Student: What is the target?

Tutor: It is an unannotated protein from Actinomycetes, possibly just one domain of it. The site combines an exposed β-strand with neighboring helices and loops.

Student: The target's sequence is: MNTSSVAGLVGTPGISAYVASKWGIRGMTKSAAMDLGPDNIRVFSIHPGAIDTPMSPAGDREPKGQIISRWGKPQEVAKMMLFLVTDASFSTGSEFVIDGGFTAR

The starting design, a 74-residue minibinder, is: MEKEIRFNYEGKEVTIIAEKEEDHYTLSVFVKDLETGERVHPADVADELIAKLLEAVAAFDLDEDAIIEVVNEN

Folding the sequences together gives this model.
Amino acid sequence: MNTSSVAGLVGTPGISAYVASKWGIRGMTKSAAMDLGPDNIRVFSIHPGAIDTPMSPAGDREPKGQIISRWGKPQEVAKMMLFLVTDASFSTGSEFVIDGGFTAR
Amino acid sequence: MEKEIRFNYEGKEVTIIAEKEEDHYTLSVFVKDLETGERVHPADVADELIAKLLEAVAAFDLDEDAIIEVVNEN
Repeated sequence: MNTSSVAGLVGTPGISAYVASKWGIRGMTKSAAMDLGPDNIRVFSIHPGAIDTPMSPAGDREPKGQIISRWGKPQEVAKMMLFLVTDASFSTGSEFVIDGGFTAR
Repeated sequence: MEKEIRFNYEGKEVTIIAEKEEDHYTLSVFVKDLETGERVHPADVADELIAKLLEAVAAFDLDEDAIIEVVNEN
């Protein structure tokens, strides 16, 4: 399979709507940061991994494939949001991963 | 879906807007001084923000990607 212009991306292994949407979020973040920076607006993305939430409870499951061997807590995501909102004053257009090291491989 | 939380804290008005998209949510934060009407840095209300941020996104899954927009002072 090749680029998006051949056979369409629908049904193409290795590229999916899920993968494209993750790259799209990063692209939107950078584009918005460039567009909104002159208005004194900073823009970030946050990419959580396995978080123990009411909508996605951990239950008895153990997370797999991550360096920190536990589910993340909602408060850990919220603390990253708080830091980005309050103290990350020289950052914009950046992405921040909170996944226990799952994607560090 | 859109949620708005607006509250006053230590003479400042804080507005948090959370909006769900198909594959992420957007969180926007603005702070304004009630006496002057001017924008204020969100750090000035940090003590109250964490609980309100969680409240703003309570209807959203915190393991989804988020885009955060923060309005700086001035």

How do they meet?

Tutor: The binder's fourth strand pairs with the target's strand from Arg42 to Ile46, and the binder's helix lies against the target's helix spanning Pro74 to Thr86. All structures and binding effects here are computed predictions, not experimental measurements. Each step makes one or more swaps in the binder and is compared with the reference, the best design so far.

Student: We begin with Ala58Leu, Ala66Ile and Ile68Leu. Helix residue Ala58 has no consistent contact. On the strand, Ala66 and Ile68 make backbone hydrogen bonds to the target's Ile46 and Phe44, and Ile68 touches its Ile46 and Met81. What happens?

Tutor: Predicted affinity is much higher, and this becomes the reference. The strand pairing holds, Leu58 reaches the target's Pro74, Ile66 meets Met81, and Leu68 adds Phe44, Leu84 and Val85. Burying more nonpolar surface probably helps, though no single swap can take the credit.

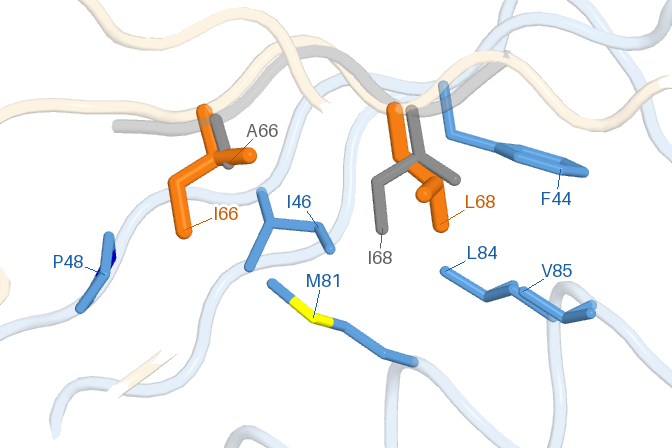
Ile68Leu and Ala66Ile beside the target's Phe44, Ile46, Met81, Leu84 and Val85, with old side chains gray, new ones orange and target residues blue. These views use one predicted model apiece and draw its polar contacts as dashes; the text follows the consensus of the predictions, so the two can differ.

Student: What about Asp65Phe? This loop aspartate forms a salt bridge with the target's Lys22, hydrogen-bonds to His47 and touches Ile25.

Tutor: Computed binding goes down. Phenylalanine still rests against Ile25 and His47 but makes neither polar bond, so the ring seems a poor trade for the carboxylate.

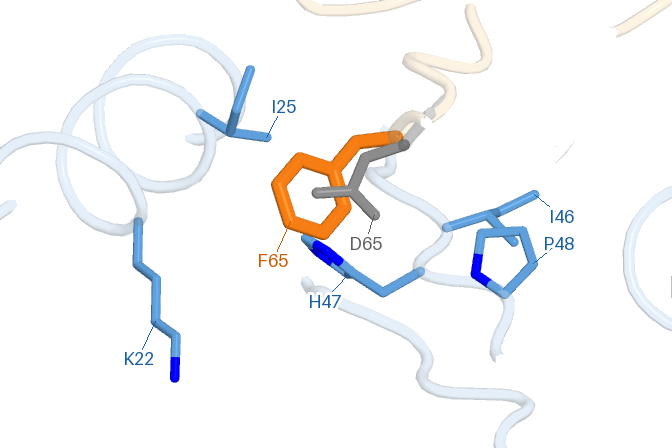
Asp65Phe near the target's Lys22, Ile25 and His47.

Student: Next come Arg39Lys, Leu54Pro and Glu69Ala. Loop residue Arg39 hydrogen-bonds to the backbone of the target's Asp39, Leu54 covers the target's Pro74, Gln75 and Ala78, and strand residue Glu69 touches its Val43.

Tutor: Predicted affinity is far lower. Lys39 loses the hydrogen bond, position 54 lets go of the target's Pro74, and Ala69 only grazes the target. Proline may distort the binder's helix, since its Ile50 also loses contacts, but the swaps cannot be separated.

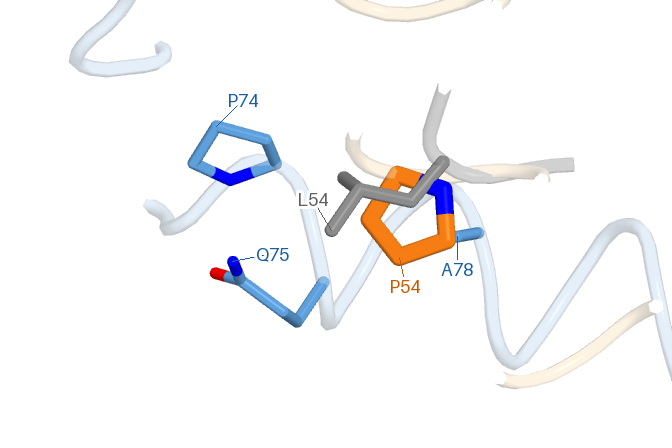
Leu54Pro facing the target's Pro74, Gln75 and Ala78.

Student: And Asp23Met, Leu49Val and Asp65Tyr? Loop residue Asp23 touches the target's Ser21, helix residue Leu49 meets its Leu82, and Asp65 bonds to its Lys22 and His47.

Tutor: Computed binding goes down sharply. Met23 stays against Ser21, but the shorter Val49 falls out of contact, and Tyr65 touches its partners without either polar bond. Both losses could contribute.

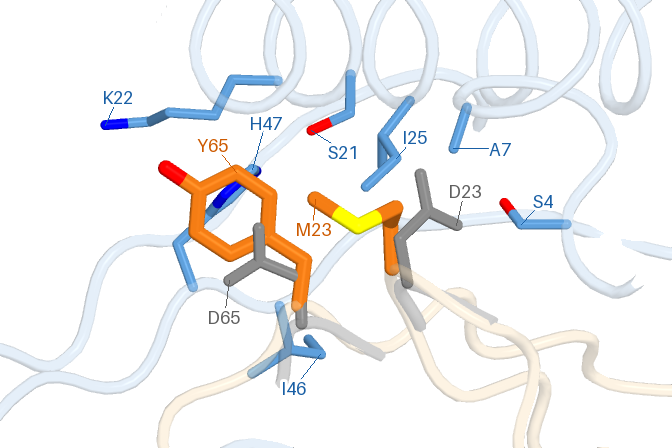
Asp65Tyr and Asp23Met with the target's Ser21, Lys22, Ile25 and His47.

Student: Take Asp61Ser, Asp65Asn and Glu73Leu, all in loops. Asp61 touches the target's Met55, Asp65 has the same partners as before, and Glu73 makes a backbone hydrogen bond with the target's Asn40.

Tutor: This step has lower predicted affinity. Ser61 only brushes Met55, and Leu73 trades the Asn40 bond for contact with the target's Arg42. Asn65 keeps the His47 hydrogen bond without the salt bridge, which hints that charge matters, though the other swaps blur that reading.

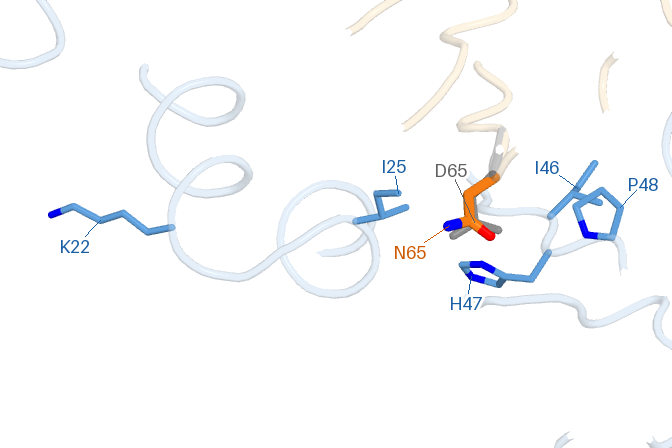
Asp65Asn alongside the target's Lys22, Ile25 and His47.

Student: How does Ile67Val fare? That strand residue leans on the target's Ile25 and Met28.

Tutor: Computed binding is essentially unchanged, so the reference stays. Valine touches both only lightly, suggesting that close packing here adds little. It also suits a β-strand, as isoleucine does.

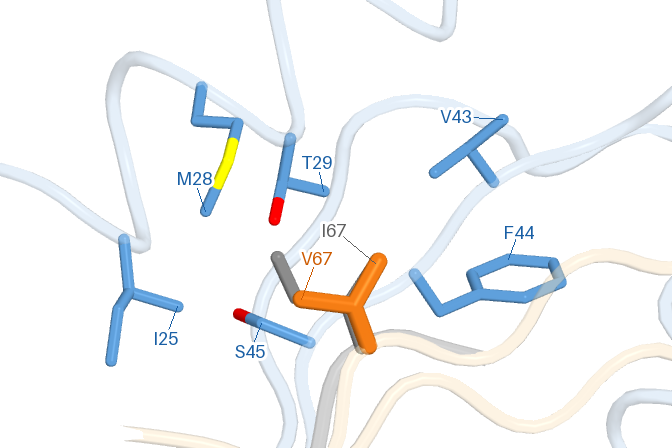
Ile67Val near the target's Ile25, Met28 and Thr29.

Student: What does Leu49Pro do, where the leucine meets the target's Leu82?

Tutor: Predicted affinity is lower. Pro49 makes no lasting contact, and the binder's Leu53 and Val57 lose the target's Met81 and Pro74 respectively. Proline lacks leucine's reach and a backbone NH, so it may also unsettle the helix.

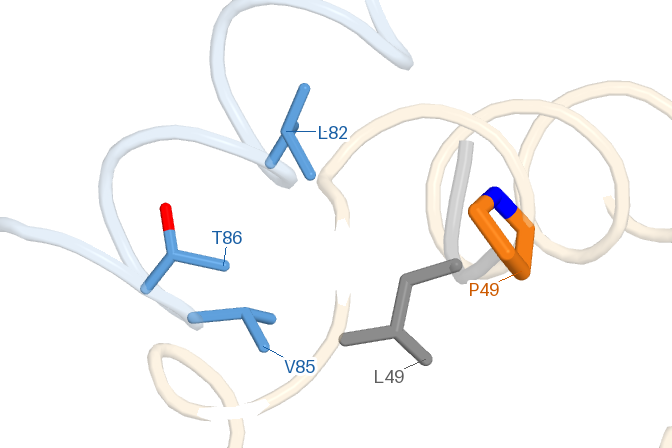
Leu49Pro opposite the target's Leu82, Val85 and Thr86.

Student: Now consider Tyr9Phe, Pro42Leu and Ile50Lys. Tyr9, in the first strand, has no regular target contact. In the helix, Pro42 touches the target's Val85, and Ile50 its Ala78, Lys79 and Leu82.

Tutor: Computed binding goes down a long way. Phe9 remains out of contact and Leu42 adds the target's Thr86, but Lys50 keeps only Leu82. Placing a charge on that largely nonpolar patch is one plausible cause.

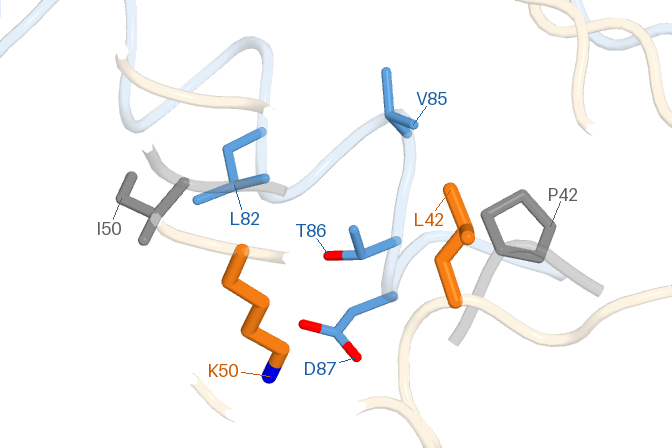
Ile50Lys and Pro42Leu near the target's Leu82, Val85 and Thr86, with the old binder superimposed on the new model.

Student: What of Asp23Gln alone, at the position touching the target's Ser21?

Tutor: Predicted affinity is about the same, and the swap is not kept. Glutamine adds a hydrogen bond to Ser21, which perhaps only replaces one with water.

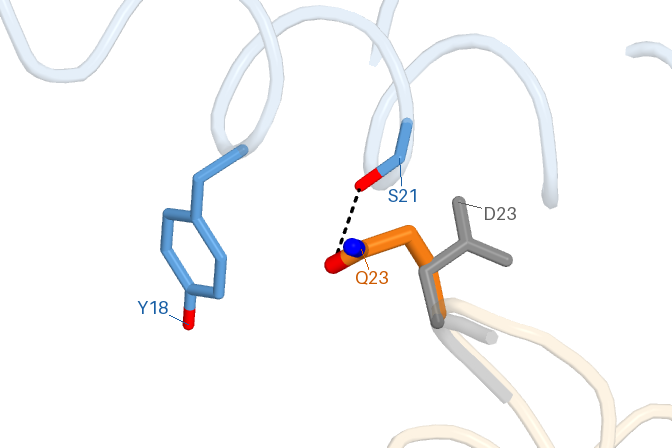
Asp23Gln beside the target's Tyr18 and Ser21.

Student: And Leu68Phe? The leucine sits among the target's Phe44, Ile46, Met81, Leu84 and Val85.

Tutor: Computed binding holds roughly level, so leucine stays. Phenylalanine keeps the backbone bond and the same neighbors, apart from packing against Phe44. The pocket apparently accepts a larger nonpolar group without rewarding it.

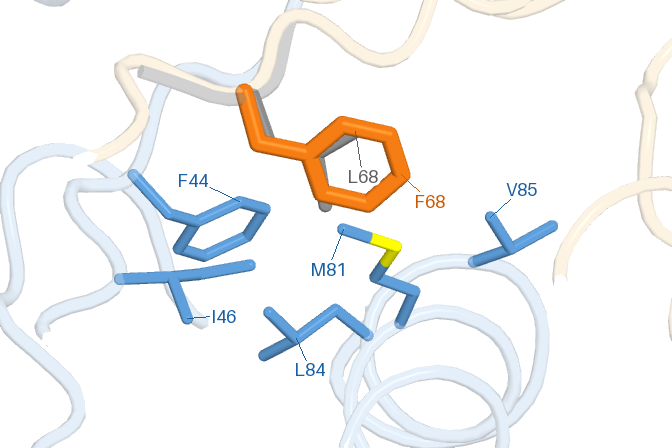
Leu68Phe among the target's Phe44, Ile46, Met81, Leu84 and Val85.

Student: The next step has Asp65Ser, Val71Ile and Asn74Tyr. Asp65 bonds to the target's Lys22 and His47, strand residue Val71 touches its Ile41, and the terminal Asn74 grazes its Asn40.

Tutor: Predicted affinity is much lower. Ile71 keeps Ile41, Tyr74 settles against Asn40, and Ser65 still hydrogen-bonds to His47. The salt bridge is missing again, though the contacts do not explain so large a drop.

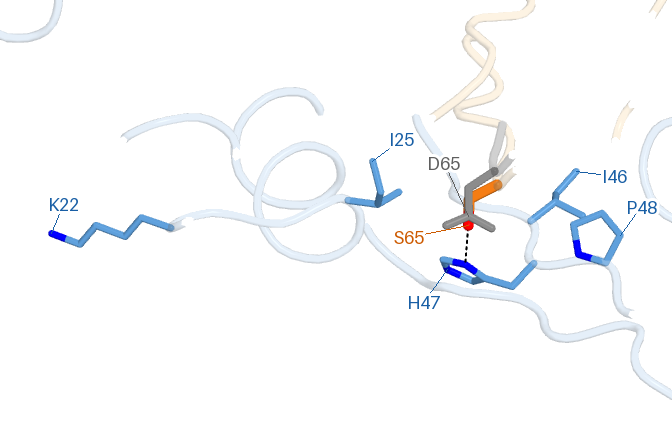
Asp65Ser next to the target's Lys22, Ile25 and His47.

Student: What about Glu64Lys? This loop glutamate only skims the target's Pro48.

Tutor: Computed binding goes up, and this design becomes the reference. Lysine also just skims Pro48, so contacts offer no explanation. It might ease repulsion in the binder's acidic loop, but that is conjecture.

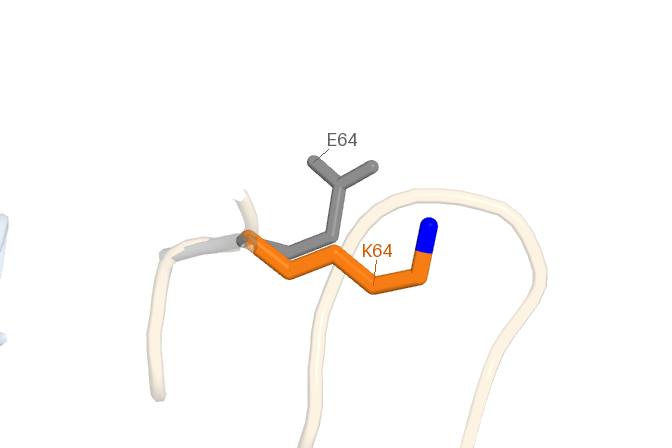
Glu64Lys, with no target residue near enough to be drawn.

Student: Then come Ile50Arg, Val57Leu and Leu62Phe. Ile50 covers the target's Ala78, Lys79 and Leu82, helix residue Val57 its Pro74, Val77, Ala78 and Met81, and loop residue Leu62 its Pro48 and Ile51.

Tutor: Together they give lower predicted affinity. Arg50 leaves its patch for a salt bridge with the target's Asp87, Leu57 shifts to Met81 and Leu82, and Phe62 takes over Val57's former partners. The new contacts seemingly fail to repay those given up.

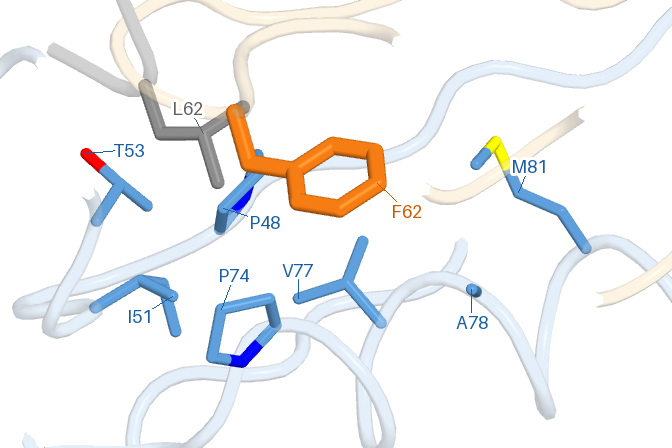
Leu62Phe with the target's Pro48, Ile51, Pro74, Val77, Ala78 and Met81.

Student: And Ile50Arg by itself, replacing that same isoleucine?

Tutor: Computed binding goes down here too. Arginine touches only the target's Leu82, with no salt bridge, and the binder's Leu49 loses Leu82. A compact hydrophobic side chain probably fits between these helices better than a long, charged one.

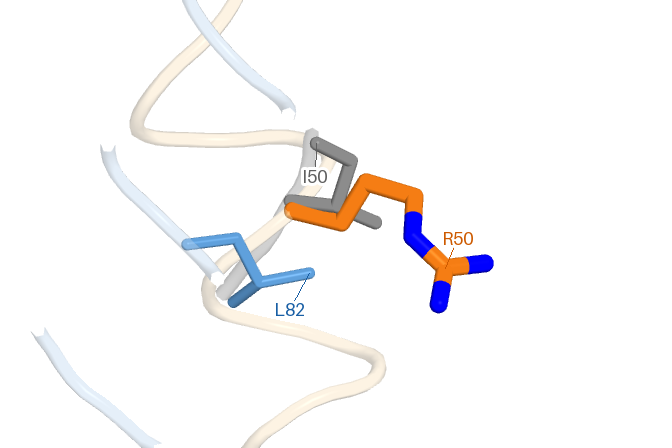
Ile50Arg by the target's Leu82, with the old binder superimposed on the new model.

Student: How about Pro42Val, Leu58Phe and Glu69Leu? Pro42 touches the target's Val85, Leu58 its Pro54 and Pro74, and Glu69 its Val43.

Tutor: Predicted affinity is far lower. Phe58 keeps both prolines and Leu69 moves to the target's Ile41. Val42 loses contact, while the binder's His41 and Ala43 come off the target's Thr86. Pro42 may help shape the start of the helix, though this step cannot isolate that.

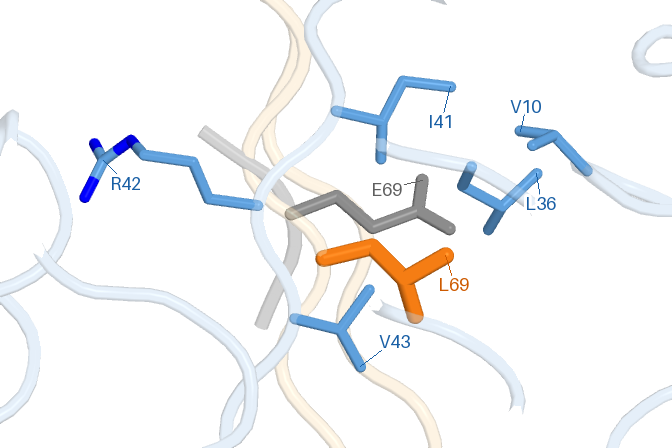
Glu69Leu near the target's Ile41, Arg42 and Val43.

Student: What happens with Asp23Lys, Ile50Gln and Ile66Pro? Asp23 now grazes the target's Ile25, Ile50 covers its Ala78, Lys79 and Leu82, and Ile66 pairs with its Ile46 and touches Met81.

Tutor: Computed binding goes down steeply, and the binder shifts on the target. Lys23 makes no lasting contact, and Gln50 retains only Leu82. Pro66 touches the target's Ile25 and His47 but loses the Ile46 bond. Having no NH to donate, proline likely disrupts the strand pairing, perhaps compounding the loss at position 50.

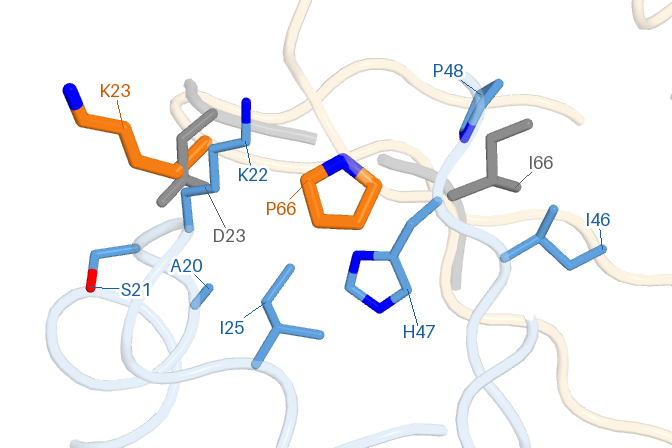
Ile66Pro and Asp23Lys near the target's Ser21, Ile25, Ile46 and His47, with the old binder superimposed on the new model.

Student: Suppose the swap is Leu68Tyr, in the pocket of the target's Phe44, Ile46, Met81, Leu84 and Val85.

Tutor: Predicted affinity is much lower, although tyrosine keeps all those contacts and the backbone bond. Since phenylalanine is tolerated, the likely cause is the hydroxyl, buried without a hydrogen-bond partner.

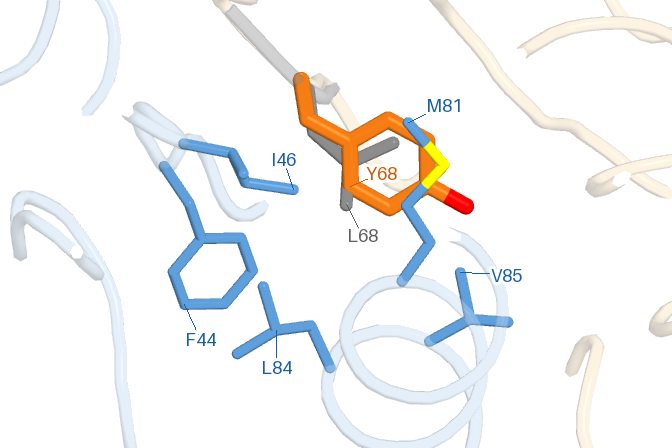
Leu68Tyr among the target's Phe44, Ile46, Met81, Leu84 and Val85.

Student: And Arg39Lys, Leu58Tyr and Glu69Gln? Arg39 bonds to the backbone of the target's Asp39, Leu58 touches its Pro54 and Pro74, and Glu69 its Val43.

Tutor: Computed binding goes down heavily. Lys39 loses the hydrogen bond, while Tyr58 and Gln69 keep their partners, so contacts explain little. Every step removing Glu69's charge fares poorly, but always with other swaps present.

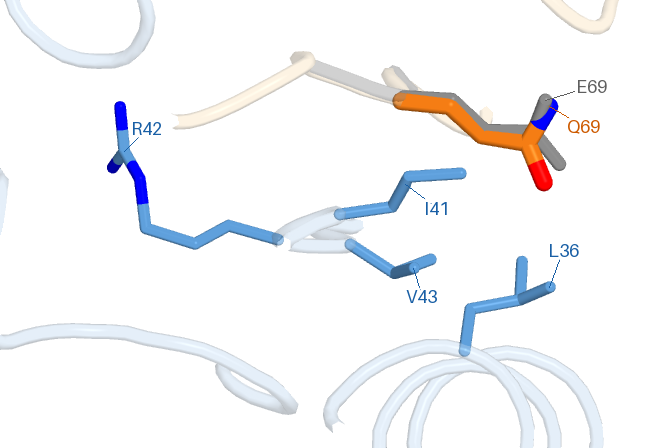
Glu69Gln beside the target's Ile41, Arg42 and Val43.

Student: Which design is best overall?

Tutor: The one carrying Ala58Leu, Glu64Lys, Ala66Ile and Ile68Leu. Its predicted affinity is far higher than the starting design's, and its interface is modelled with confidence.

Its sequence is: MEKEIRFNYEGKEVTIIAEKEEDHYTLSVFVKDLETGERVHPADVADELIAKLLEAVLAFDLDKDIILEVVNEN

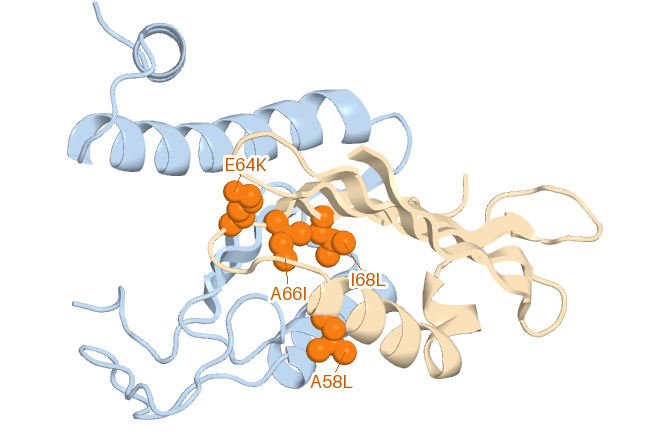
The final complex, with the target pale blue, the binder pale orange and the side chains that differ from the start as orange spheres.

Student: So what does this target want from a binder?

Tutor: The predictions favor an unbroken strand, with binder positions 66, 68 and 70 pairing with the target's Ile46, Phe44 and Arg42. Position 68 needs a nonpolar side chain, leucine or phenylalanine, while 67 accepts isoleucine or valine. Along the target's helix, they favor aliphatic residues at binder positions 49, 50, 53, 54, 57 and 58, with the clearest evidence for Leu49 and Ile50.

In the binder's loop, they favor lysine over glutamate at 64 and aspartate at 65. That aspartate hydrogen-bonds to the target's His47, though its Lys22 salt bridge does not show in the final model. They weigh against tyrosine at 68, charged or polar residues at 50, and new prolines within the binder's helix or paired strand.